# Swap by Swap: A Minibinder Against a Bacillales Cupin-Domain Protein

The target is a cupin domain-containing protein from Bacillales, and the binder is a minibinder of 88 residues.

Target sequence: MEIYRAYLQPNSTYYPEKHHHNTTELATIMSGTITININNESYILNQHDSISFSTDGTHSYANHTNDVVVLHIILKYEI

Starting binder sequence: SSKPEPYRGVVSDSETELEVIKKHLKILYPNDEVNVYKVKIGDKTYLIVILKDEEGKIEIFIGEAEEIPDEEAIRRALEEGIVLLKLL

Backbone model:
């Protein structure tokens, strides 16, 4: 298990490194609005929203706004 | 696996960071009892997660949490893109 507090610069995109297979990622937006791409599908999350997904494919975090985005990221490794 | 589905309004501004983390962990471990503690030993801070499953099996995670810098320090660090602070 890993837990991060993340800050993402305006007008930027973060590409996480690949995790082990059988990893679940949970993102929760603490401030701002983020666009998360998961396997070529885009999800827009506002403050206080969460999304849980498998990291077997690709994903990215994009801040298309002029504000800093603050979020928590939790990684659950399955056996 | 199935398509992910967002959870709207999971947390609020009135919740502490530990309460927020506990709610996040309840999403990932919905059938577990979840307890989260922050312990300061000297000038270091540790996050402790205790999970108890339906059979009473206990799992414990401990890590040294990075300090959350003040707003000015975050802005300076963000000139490089992203800041990731490991809490556990």
């Amino acid at each position: 298990m890993e837990i991060y507090r993340a800050y993402l610069q305006p007008n930027s995109t973060y590409y996480p490194e690949k995790h082990h297979h059988n990893t679940t990622e949970l993102a929760t937006i603490m401030s701002g609005t983020i666009t998360i791409n998961i396997n070529n599908e885009s999800y827009i999350l506002n403050q206080h929203d969460s999304i849980s997904f498998s990291t077997d494919g690709t994903h990215s975090y994009a801040n298309h706004t002029n504000d800093v985005v603050v979020l928590h990221i939790i990684l659950k490794y399955e056996i | 696996s199935s398509k992910p589905e967002p959870y709207r309004g999971v947390v609020s501004d009135s919740e502490t960071e530990l309460e927020v983390i506990k709610k996040h962990l309840k999403i990932l471990y919905p059938n577990d009892e979840v307890n989260v503690y922050k312990v300061k030993i000297g000038d270091k801070t540790y996050l402790i997660v205790i999970l108890k499953d339906e059979e009473g099996k206990i799992e414990i995670f401990i890590g040294e949490a990075e300090e959350i810098p003040d707003e000015e320090a975050i802005r300076r660090a963000l000139e490089e893109g992203i800041v990731l602070l490991k809490l556990l």

Every structure and every binding effect described here was computed, not measured at the bench.

## Round 1: R8M

We began with Arg8, in a loop near the binder's N-terminus. Its side chain made a salt bridge with the target's Asp49, lay against that same residue, and hydrogen-bonded to the backbone of the target's Ile44. Methionine is also long, but it carries no charge.

The variant was expected to bind about as well as the working design, which therefore stayed as it was. Met8 still rested against Asp49, without the salt bridge or the bond to Ile44. Nearby, the binder's Pro6 let go of the target's Tyr43 and Ile51, while Glu5 gained a backbone-to-backbone hydrogen bond with Ser52. That new bond may have offset some of what was lost.

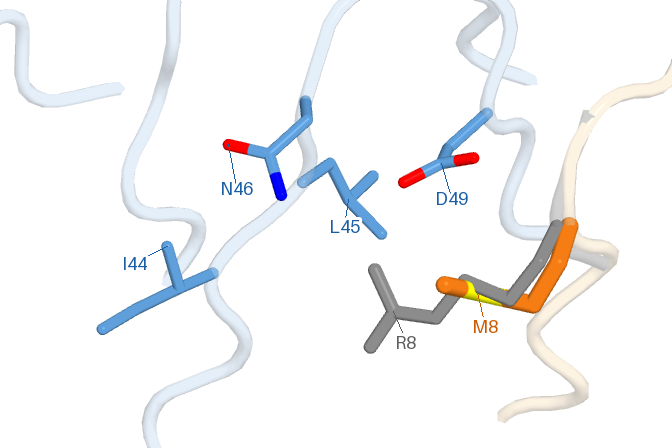
Close-up of R8M beside the target's Ile44, Leu45, Asn46 and Asp49, with the old side chain in gray, the new one in orange and the target in blue. In every panel, a dashed line is a polar contact in that particular model; a bond that most other predictions lack is treated as absent in the text.

## Round 2: S12T/G81V

Two swaps came together here. Ser12, in a loop, only grazed the target's His48. Gly81, in the loop leading into strand 5, made two hydrogen bonds with the target's Gln9, one of them backbone to backbone.

The pair was expected to be a far weaker binder, and the working design was kept. The prediction no longer settled on a reliable way for the two proteins to dock, so there were no new contacts to read. Valine adds bulk where glycine has no side chain at all, which may have disturbed that loop, but this round alone could not separate the two swaps.

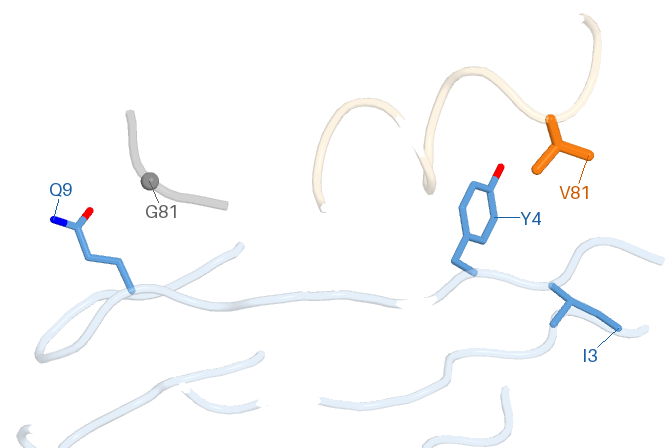
Close-up of G81V, with the variant laid onto the earlier design's pose, near the target's Ile3, Tyr4 and Gln9.

## Round 3: Y29Q

Tyr29 sits in the loop just after helix 1, where it lay against the target's Met1 and Lys76. Glutamine is smaller, polar and has no ring.

What happened? Binding was predicted to be far weaker, so Tyr29 stayed. Again the docking could not be modelled with confidence, and the fate of the individual contacts is unknown. A likely reason is the loss of the broad aromatic surface that had covered Met1 and Lys76.

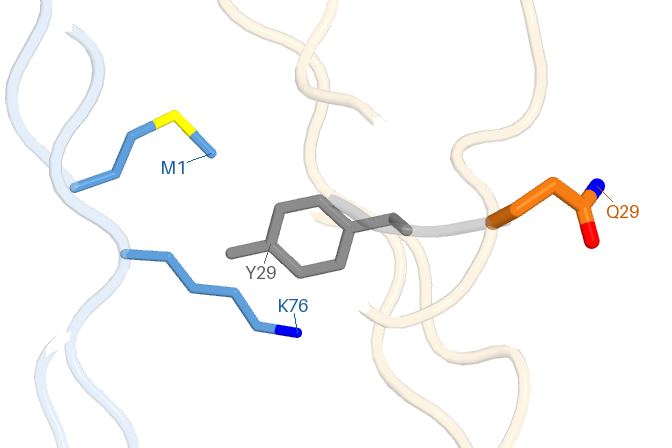
Close-up of Y29Q, with the variant laid onto the earlier design's pose, near the target's Met1 and Lys76.

## Round 4: D13S

Asp13, in the loop before helix 1, hydrogen-bonded to the target's Gln47 and His48. Serine is smaller and uncharged, so on paper this swap put two bonds at risk.

The variant was expected to be a far stronger binder, and D13S was carried forward. Ser13 itself made only slight contact with His48. The gains lay along helix 1, where Glu17 now hydrogen-bonded to and lay against the target's His72, and Ile21 reached Ile3. On helix 2, Ile68 lost the target's Arg5, and Leu78 lost Tyr7 and Leu8. Perhaps the smaller side chain let helix 1 settle closer, though the contacts don't fully account for so large an effect.

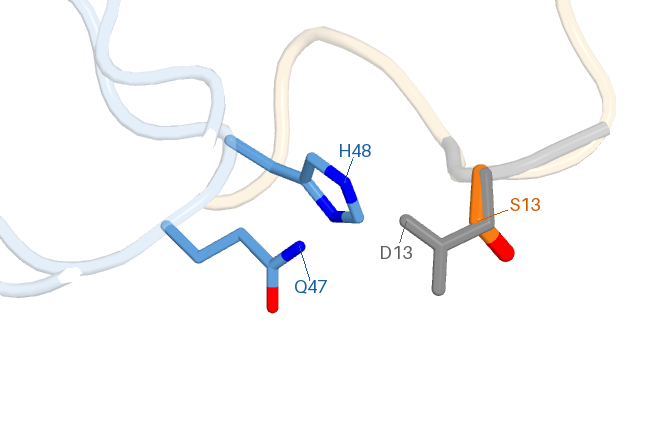
Close-up of D13S near the target's Gln47 and His48.

## Round 5: L87G

Leu87 is in strand 5, near the binder's C-terminus. Its backbone paired with that of the target's Ile3, and its side chain covered Ile3, Tyr4 and Arg5. Glycine keeps the backbone and removes the side chain.

This one was expected to be a weaker binder, and the working design held. Gly87 preserved the backbone bond with Ile3 but lost all the side-chain contact. On helix 1, Glu17 lost His72 and Ile21 lost Ile3, while Val11 picked up the target's Met30. The missing greasy surface is the probable cause: the backbone bond alone did not make up for it.

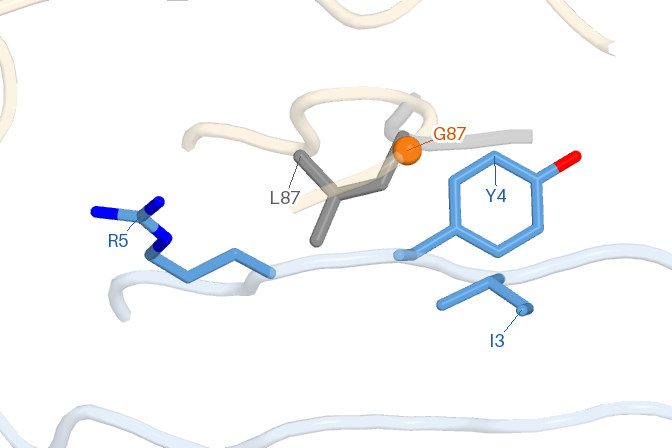
Close-up of L87G near the target's Ile3, Tyr4 and Arg5.

## Round 6: E5R/L78K

Glu5, in strand 1, had only a slight touch on the target's Ile51. Leu78, in helix 2, lay against Pro10 and Val68, and its backbone hydrogen-bonded to Gln9. Both swaps brought in a positive charge.

Together they were expected to make a stronger binder, and both were carried forward. The binder's new Arg5 formed a backbone-to-backbone bond with the target's Ser52. Lys78 kept its backbone bond to Gln9 and its contact with Val68, but gave up Pro10. Elsewhere, the binder's Glu67 formed a salt bridge with the target's Arg5, while Lys3 lost Glu41 and Pro6 lost Ile51. The contacts don't show which swap mattered more.

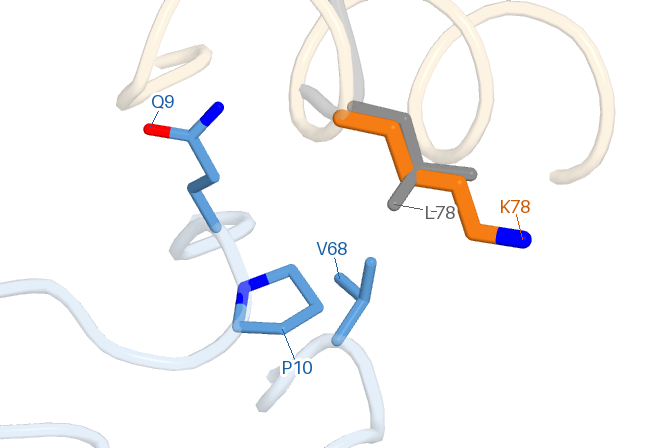
Close-up of L78K near the target's Gln9, Pro10 and Val68.

## Round 7: S12T/I74V

Ser12 returned, still just brushing His48. Its partner this time was Ile74, in helix 2, which nestled against the target's Tyr7 and Val68.

No real change in binding was predicted, and the working design stood. Thr12 and Val74 touched the same target residues as their predecessors. Valine is only slightly smaller than isoleucine and just as greasy, which probably explains the tolerance at 74. This round also throws light on Round 2: S12T did no evident harm here, so suspicion there shifts towards G81V, though the surrounding design had changed in between.

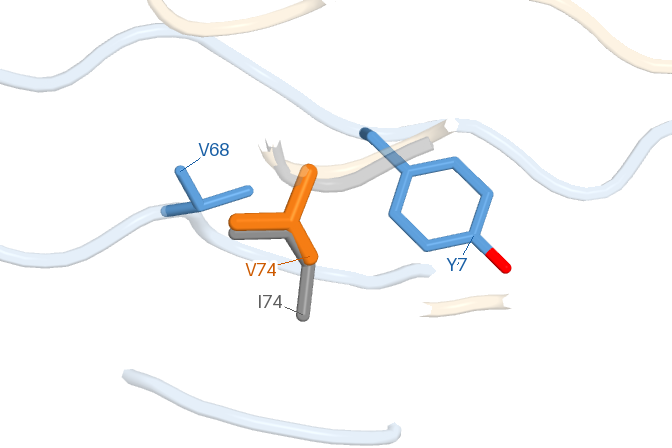
Close-up of I74V near the target's Tyr7 and Val68.

## Round 8: Y29H/L85Y

Back to Tyr29 and its contacts with Met1 and Lys76, this time with histidine. Alongside it, Leu85 in strand 5 shared a backbone-to-backbone bond with the target's Arg5 and rested against Tyr7.

The double swap was expected to be a weaker binder and was set aside. His29 held on to Lys76 but lost Met1, while Tyr85 kept both of the old contacts. Further off, Ile21 lost Ile3, Val49 lost Met1, and the salt bridge between the binder's Glu67 and the target's Arg5 disappeared. Histidine's smaller, more polar ring may cover Met1 less well, but the two swaps can't be told apart.

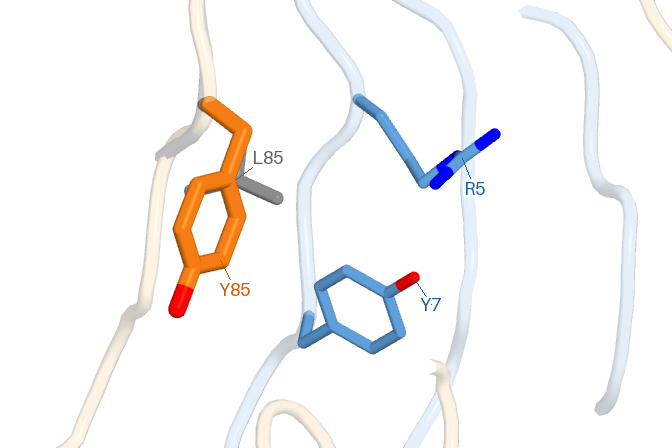
Close-up of L85Y near the target's Arg5 and Tyr7.

## Round 9: Y29W

The same tyrosine, the same two target residues, and now tryptophan: larger, and still aromatic.

Predicted binding was about level with the working design, which kept its tyrosine. Trp29 touched both Met1 and Lys76, and the binder's Leu51 also reached Met1. A second large aromatic side chain seems able to do tyrosine's job here, without improving on it.

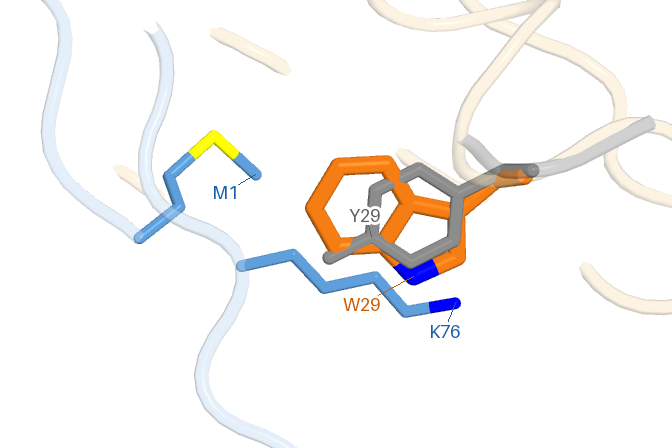
Close-up of Y29W near the target's Met1 and Lys76.

## Round 10: E79N

Glu79, in helix 2, made only marginal contact with the target's Gln9. Asparagine is shorter and drops the negative charge.

The two designs were predicted to bind about equally, so nothing was carried forward. Asn79 touched Gln9 just as lightly. With so little contact at stake, there was probably little to lose.

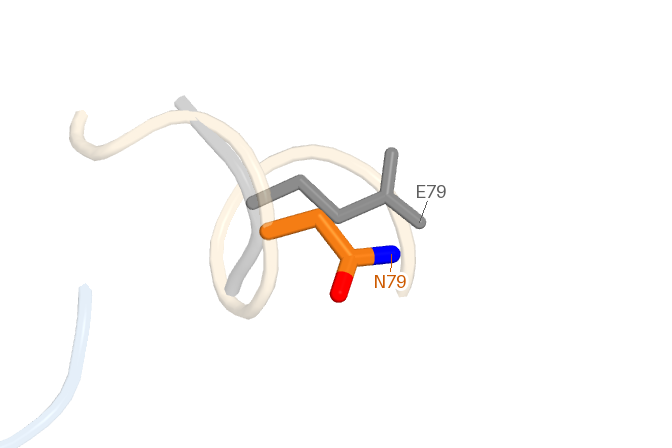
Close-up of E79N, with no target residue close enough to be drawn.

## Round 11: P4K/I21M

Pro4, in the N-terminal loop, sat against a greasy, largely aromatic patch of the target: Ile38, Tyr43, Ile51 and Phe53. Ile21, in helix 1, lay against Ile3. The swaps put lysine at 4 and methionine at 21.

Weaker binding was expected, and neither swap was kept. Lys4 held no lasting contact with the target, and Met21 touched Ile3 and His72 only lightly. Pro6 did regain Tyr43 and Ile51, but strand 1 shifted its backbone bonds: Arg5 lost Ser52, and the binder's Tyr7 exchanged Ser50 for Ser52. A charged lysine is a poor match for a greasy patch, which may be much of the story, though I21M could have contributed.

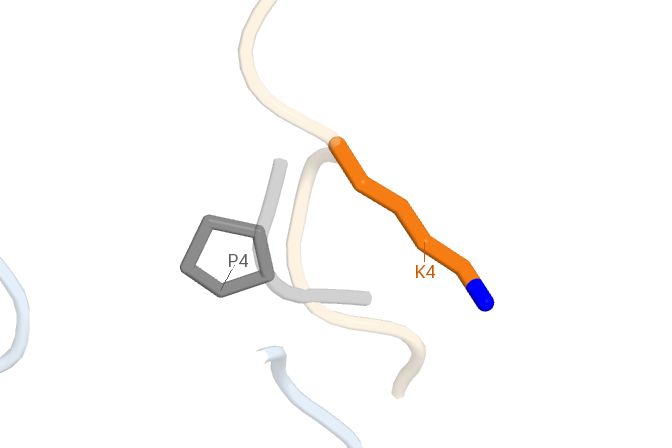
Close-up of P4K, with the old binder laid onto the new pose and no target residue close enough to be drawn.

## Round 12: H24E

His24, in helix 1, was well surrounded. It lay against the target's Leu26, Thr28, His72 and Ile74, and hydrogen-bonded to Thr28. Glutamate would bring a negative charge to that spot.

The variant was expected to be a stronger binder, and H24E joined the working design. Glu24 kept every one of those contacts and added a hydrogen bond to His72. Ser13 now bonded to His48, and Ile21 reached His72. An acidic side chain probably suits the target's histidine better than another histidine does.

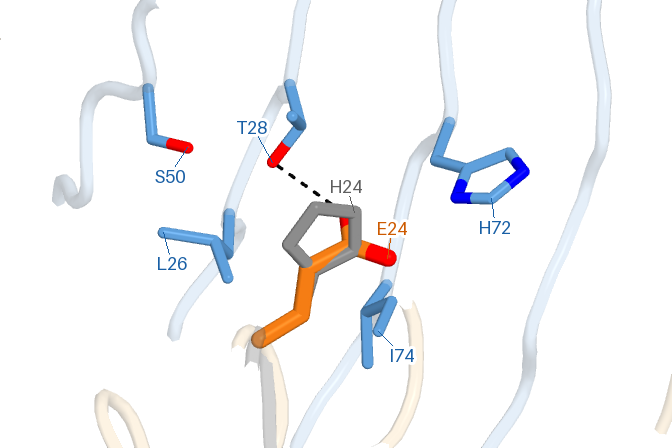
Close-up of H24E near the target's Leu26, Thr28, Ser50, His72 and Ile74.

## Round 13: E79Q

Glu79 again, with its faint contact to Gln9. Glutamine keeps nearly the same size but loses the charge.

Predicted binding hardly moved, and the working design was unchanged. Gln79 had no steady contact with the target. As with asparagine, the position appears to contribute little.

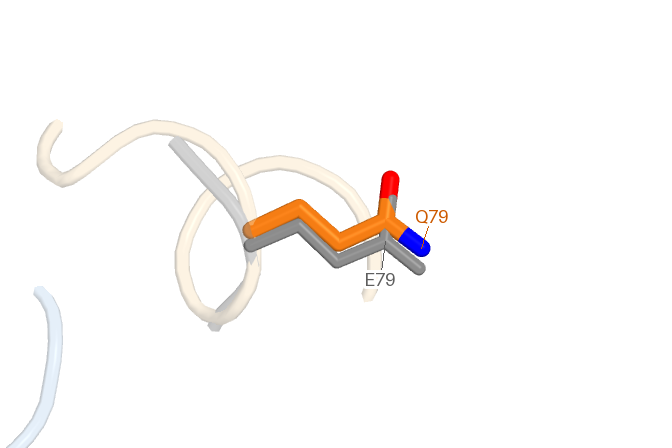
Close-up of E79Q, with no target residue close enough to be drawn.

## Round 14: L28W/V49F

Leu28, in helix 1, covered the target's Leu26, Ile74 and Lys76, with a backbone hydrogen bond to Lys76. Val49, in strand 3, touched Met1. Both swaps put in something much bigger.

The result was expected to be a weaker binder, so both were dropped. Yet Trp28 touched more of the target than leucine had: Thr24, Glu25, Leu26, Ile74, Leu75 and Lys76, plus a hydrogen bond to Ser52. It lost the backbone bond to Lys76, and Phe49 moved from Met1 to Ile3. Meanwhile Ile21 lost Ile3, Leu25 lost Ile74 and Tyr29 lost Lys76. The added bulk may have pushed good neighbors out of place, but which swap did so is unclear.

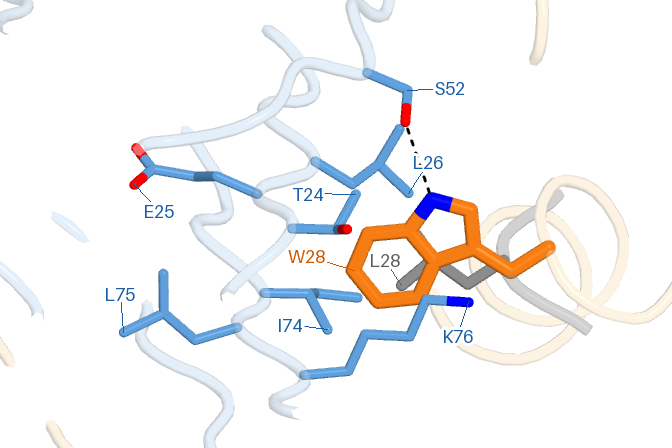
Close-up of L28W near the target's Thr24, Glu25, Leu26, Ser52, Ile74, Leu75 and Lys76.

## Round 15: L25I/L88N

Leu25, in helix 1, lay against the target's Met1 and Ile74. Leu88, the binder's last residue, touched Met1 and Ile3 and paired backbone to backbone with Ile3.

Binding was predicted to be much the same, and both leucines stayed. Ile25 kept Met1 but lost Ile74. Asn88 kept Ile3, including the backbone bond, but lost Met1. Enough of the original contact probably survived to balance the losses.

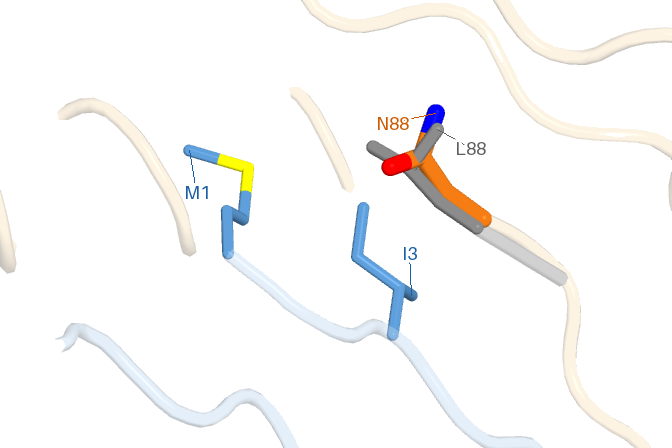
Close-up of L88N near the target's Met1 and Ile3.

## Round 16: Y7R

The binder's Tyr7, in strand 1, paired backbone to backbone with the target's Ser50 and also lay against it. Arginine is long, flexible and charged.

Again, the prediction put the variant level with the working design, which did not change. Arg7 kept the backbone bond to Ser50 and added a hydrogen bond to Ser52, in place of tyrosine's contact with Ser50. Pro6 regained Ile51, and Val11 formed a backbone bond with His48. The likely reason for the tie is that a polar side chain can also be satisfied beside these serines.

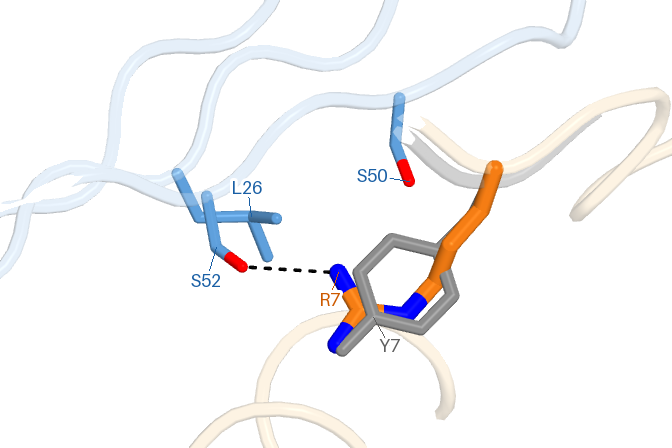
Close-up of Y7R near the target's Leu26, Ser50 and Ser52.

## Round 17: L87V

Leu87 came up once more, with its backbone bond to Ile3 and its cover over Ile3, Tyr4 and Arg5. Valine is a smaller trim than glycine was.

This time binding was expected to be about equal, and leucine was retained. Val87 kept the backbone bond and the contacts with Ile3 and Tyr4, losing only Arg5. Asp70 gained a salt bridge with the target's Arg5, while Ile21 lost Ile3 and His72, and Lys86 lost its packing against Glu2. Valine probably leaves enough greasy surface in place, where glycine left none.

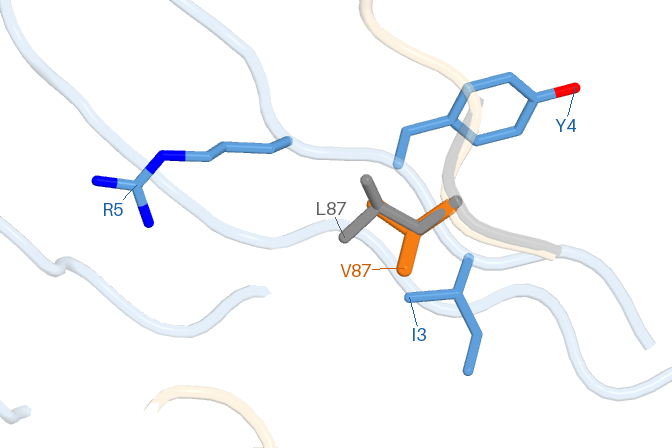
Close-up of L87V near the target's Ile3, Tyr4 and Arg5.

## Round 18: L25A/L88A

The two leucines of Round 15 were paired again: Leu25 on Met1 and Ile74, Leu88 on Met1 and Ile3. Alanine cut both side chains short.

The pair was expected to be a far weaker binder, and the working design remained. No dependable docking was predicted, so the new contacts can't be described. Losing greasy surface at two places around Met1 is a plausible cause, but the share of each swap is unknown.

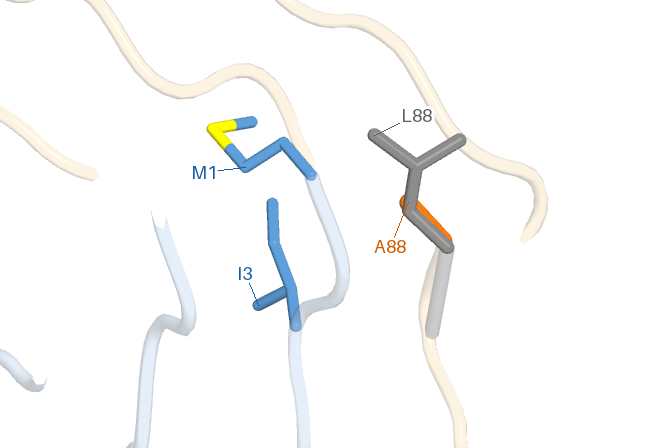
Close-up of L88A near the target's Met1 and Ile3.

## The final design

The best design of the series carried D13S, E5R/L78K and H24E, and was expected to be a far stronger binder than the starting one.

Final binder sequence: SSKPRPYRGVVSSSETELEVIKKELKILYPNDEVNVYKVKIGDKTYLIVILKDEEGKIEIFIGEAEEIPDEEAIRRAKEEGIVLLKLL

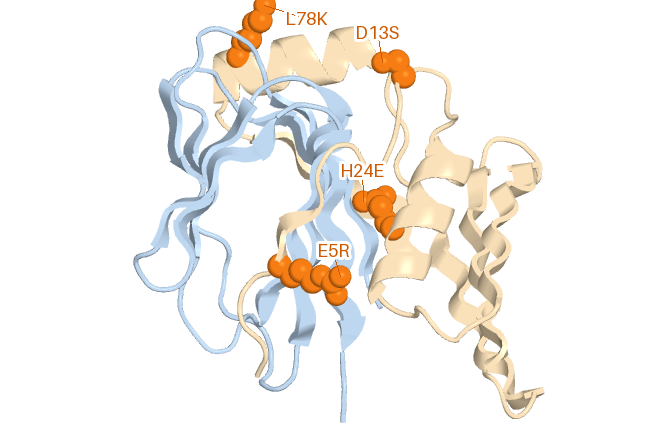
The whole final complex, with the target in pale blue, the binder in pale orange and the side chains that differ from the start as orange spheres.

## What this target wants from a binder

The predictions favor a binder that lines strand 5 up against the target's first strand, with backbone bonds to Ile3, Arg5 and Tyr7, and covers the neighboring surface with greasy side chains. Position 87 wants one of these: leucine and valine served equally, and glycine did not. Leu25 and Leu88 accepted isoleucine and asparagine together, but not two alanines.

Position 29 favors a large aromatic side chain over Met1 and Lys76. Tyrosine and tryptophan were level, glutamine was far worse, and histidine did poorly in company with L85Y. Proline at 4 suits the patch around Tyr43 and Phe53, and lysine looks like a bad fit there, though it was tried only with I21M.

Near the target's His72, helix 1 favors acidic side chains: Glu24, with Glu17 close by. At 13, serine was predicted to be much better than aspartate, for reasons the contacts only partly show. Arginine at 5 and lysine at 78 helped as a pair.

Some positions look forgiving: 7, 8, 74 and 79 all took swaps with little predicted effect. What to avoid is stripping greasy cover near Met1 and Ile3, and probably adding a side chain at Gly81 or crowding positions 28 and 49, with the caution that those last swaps were never tested alone.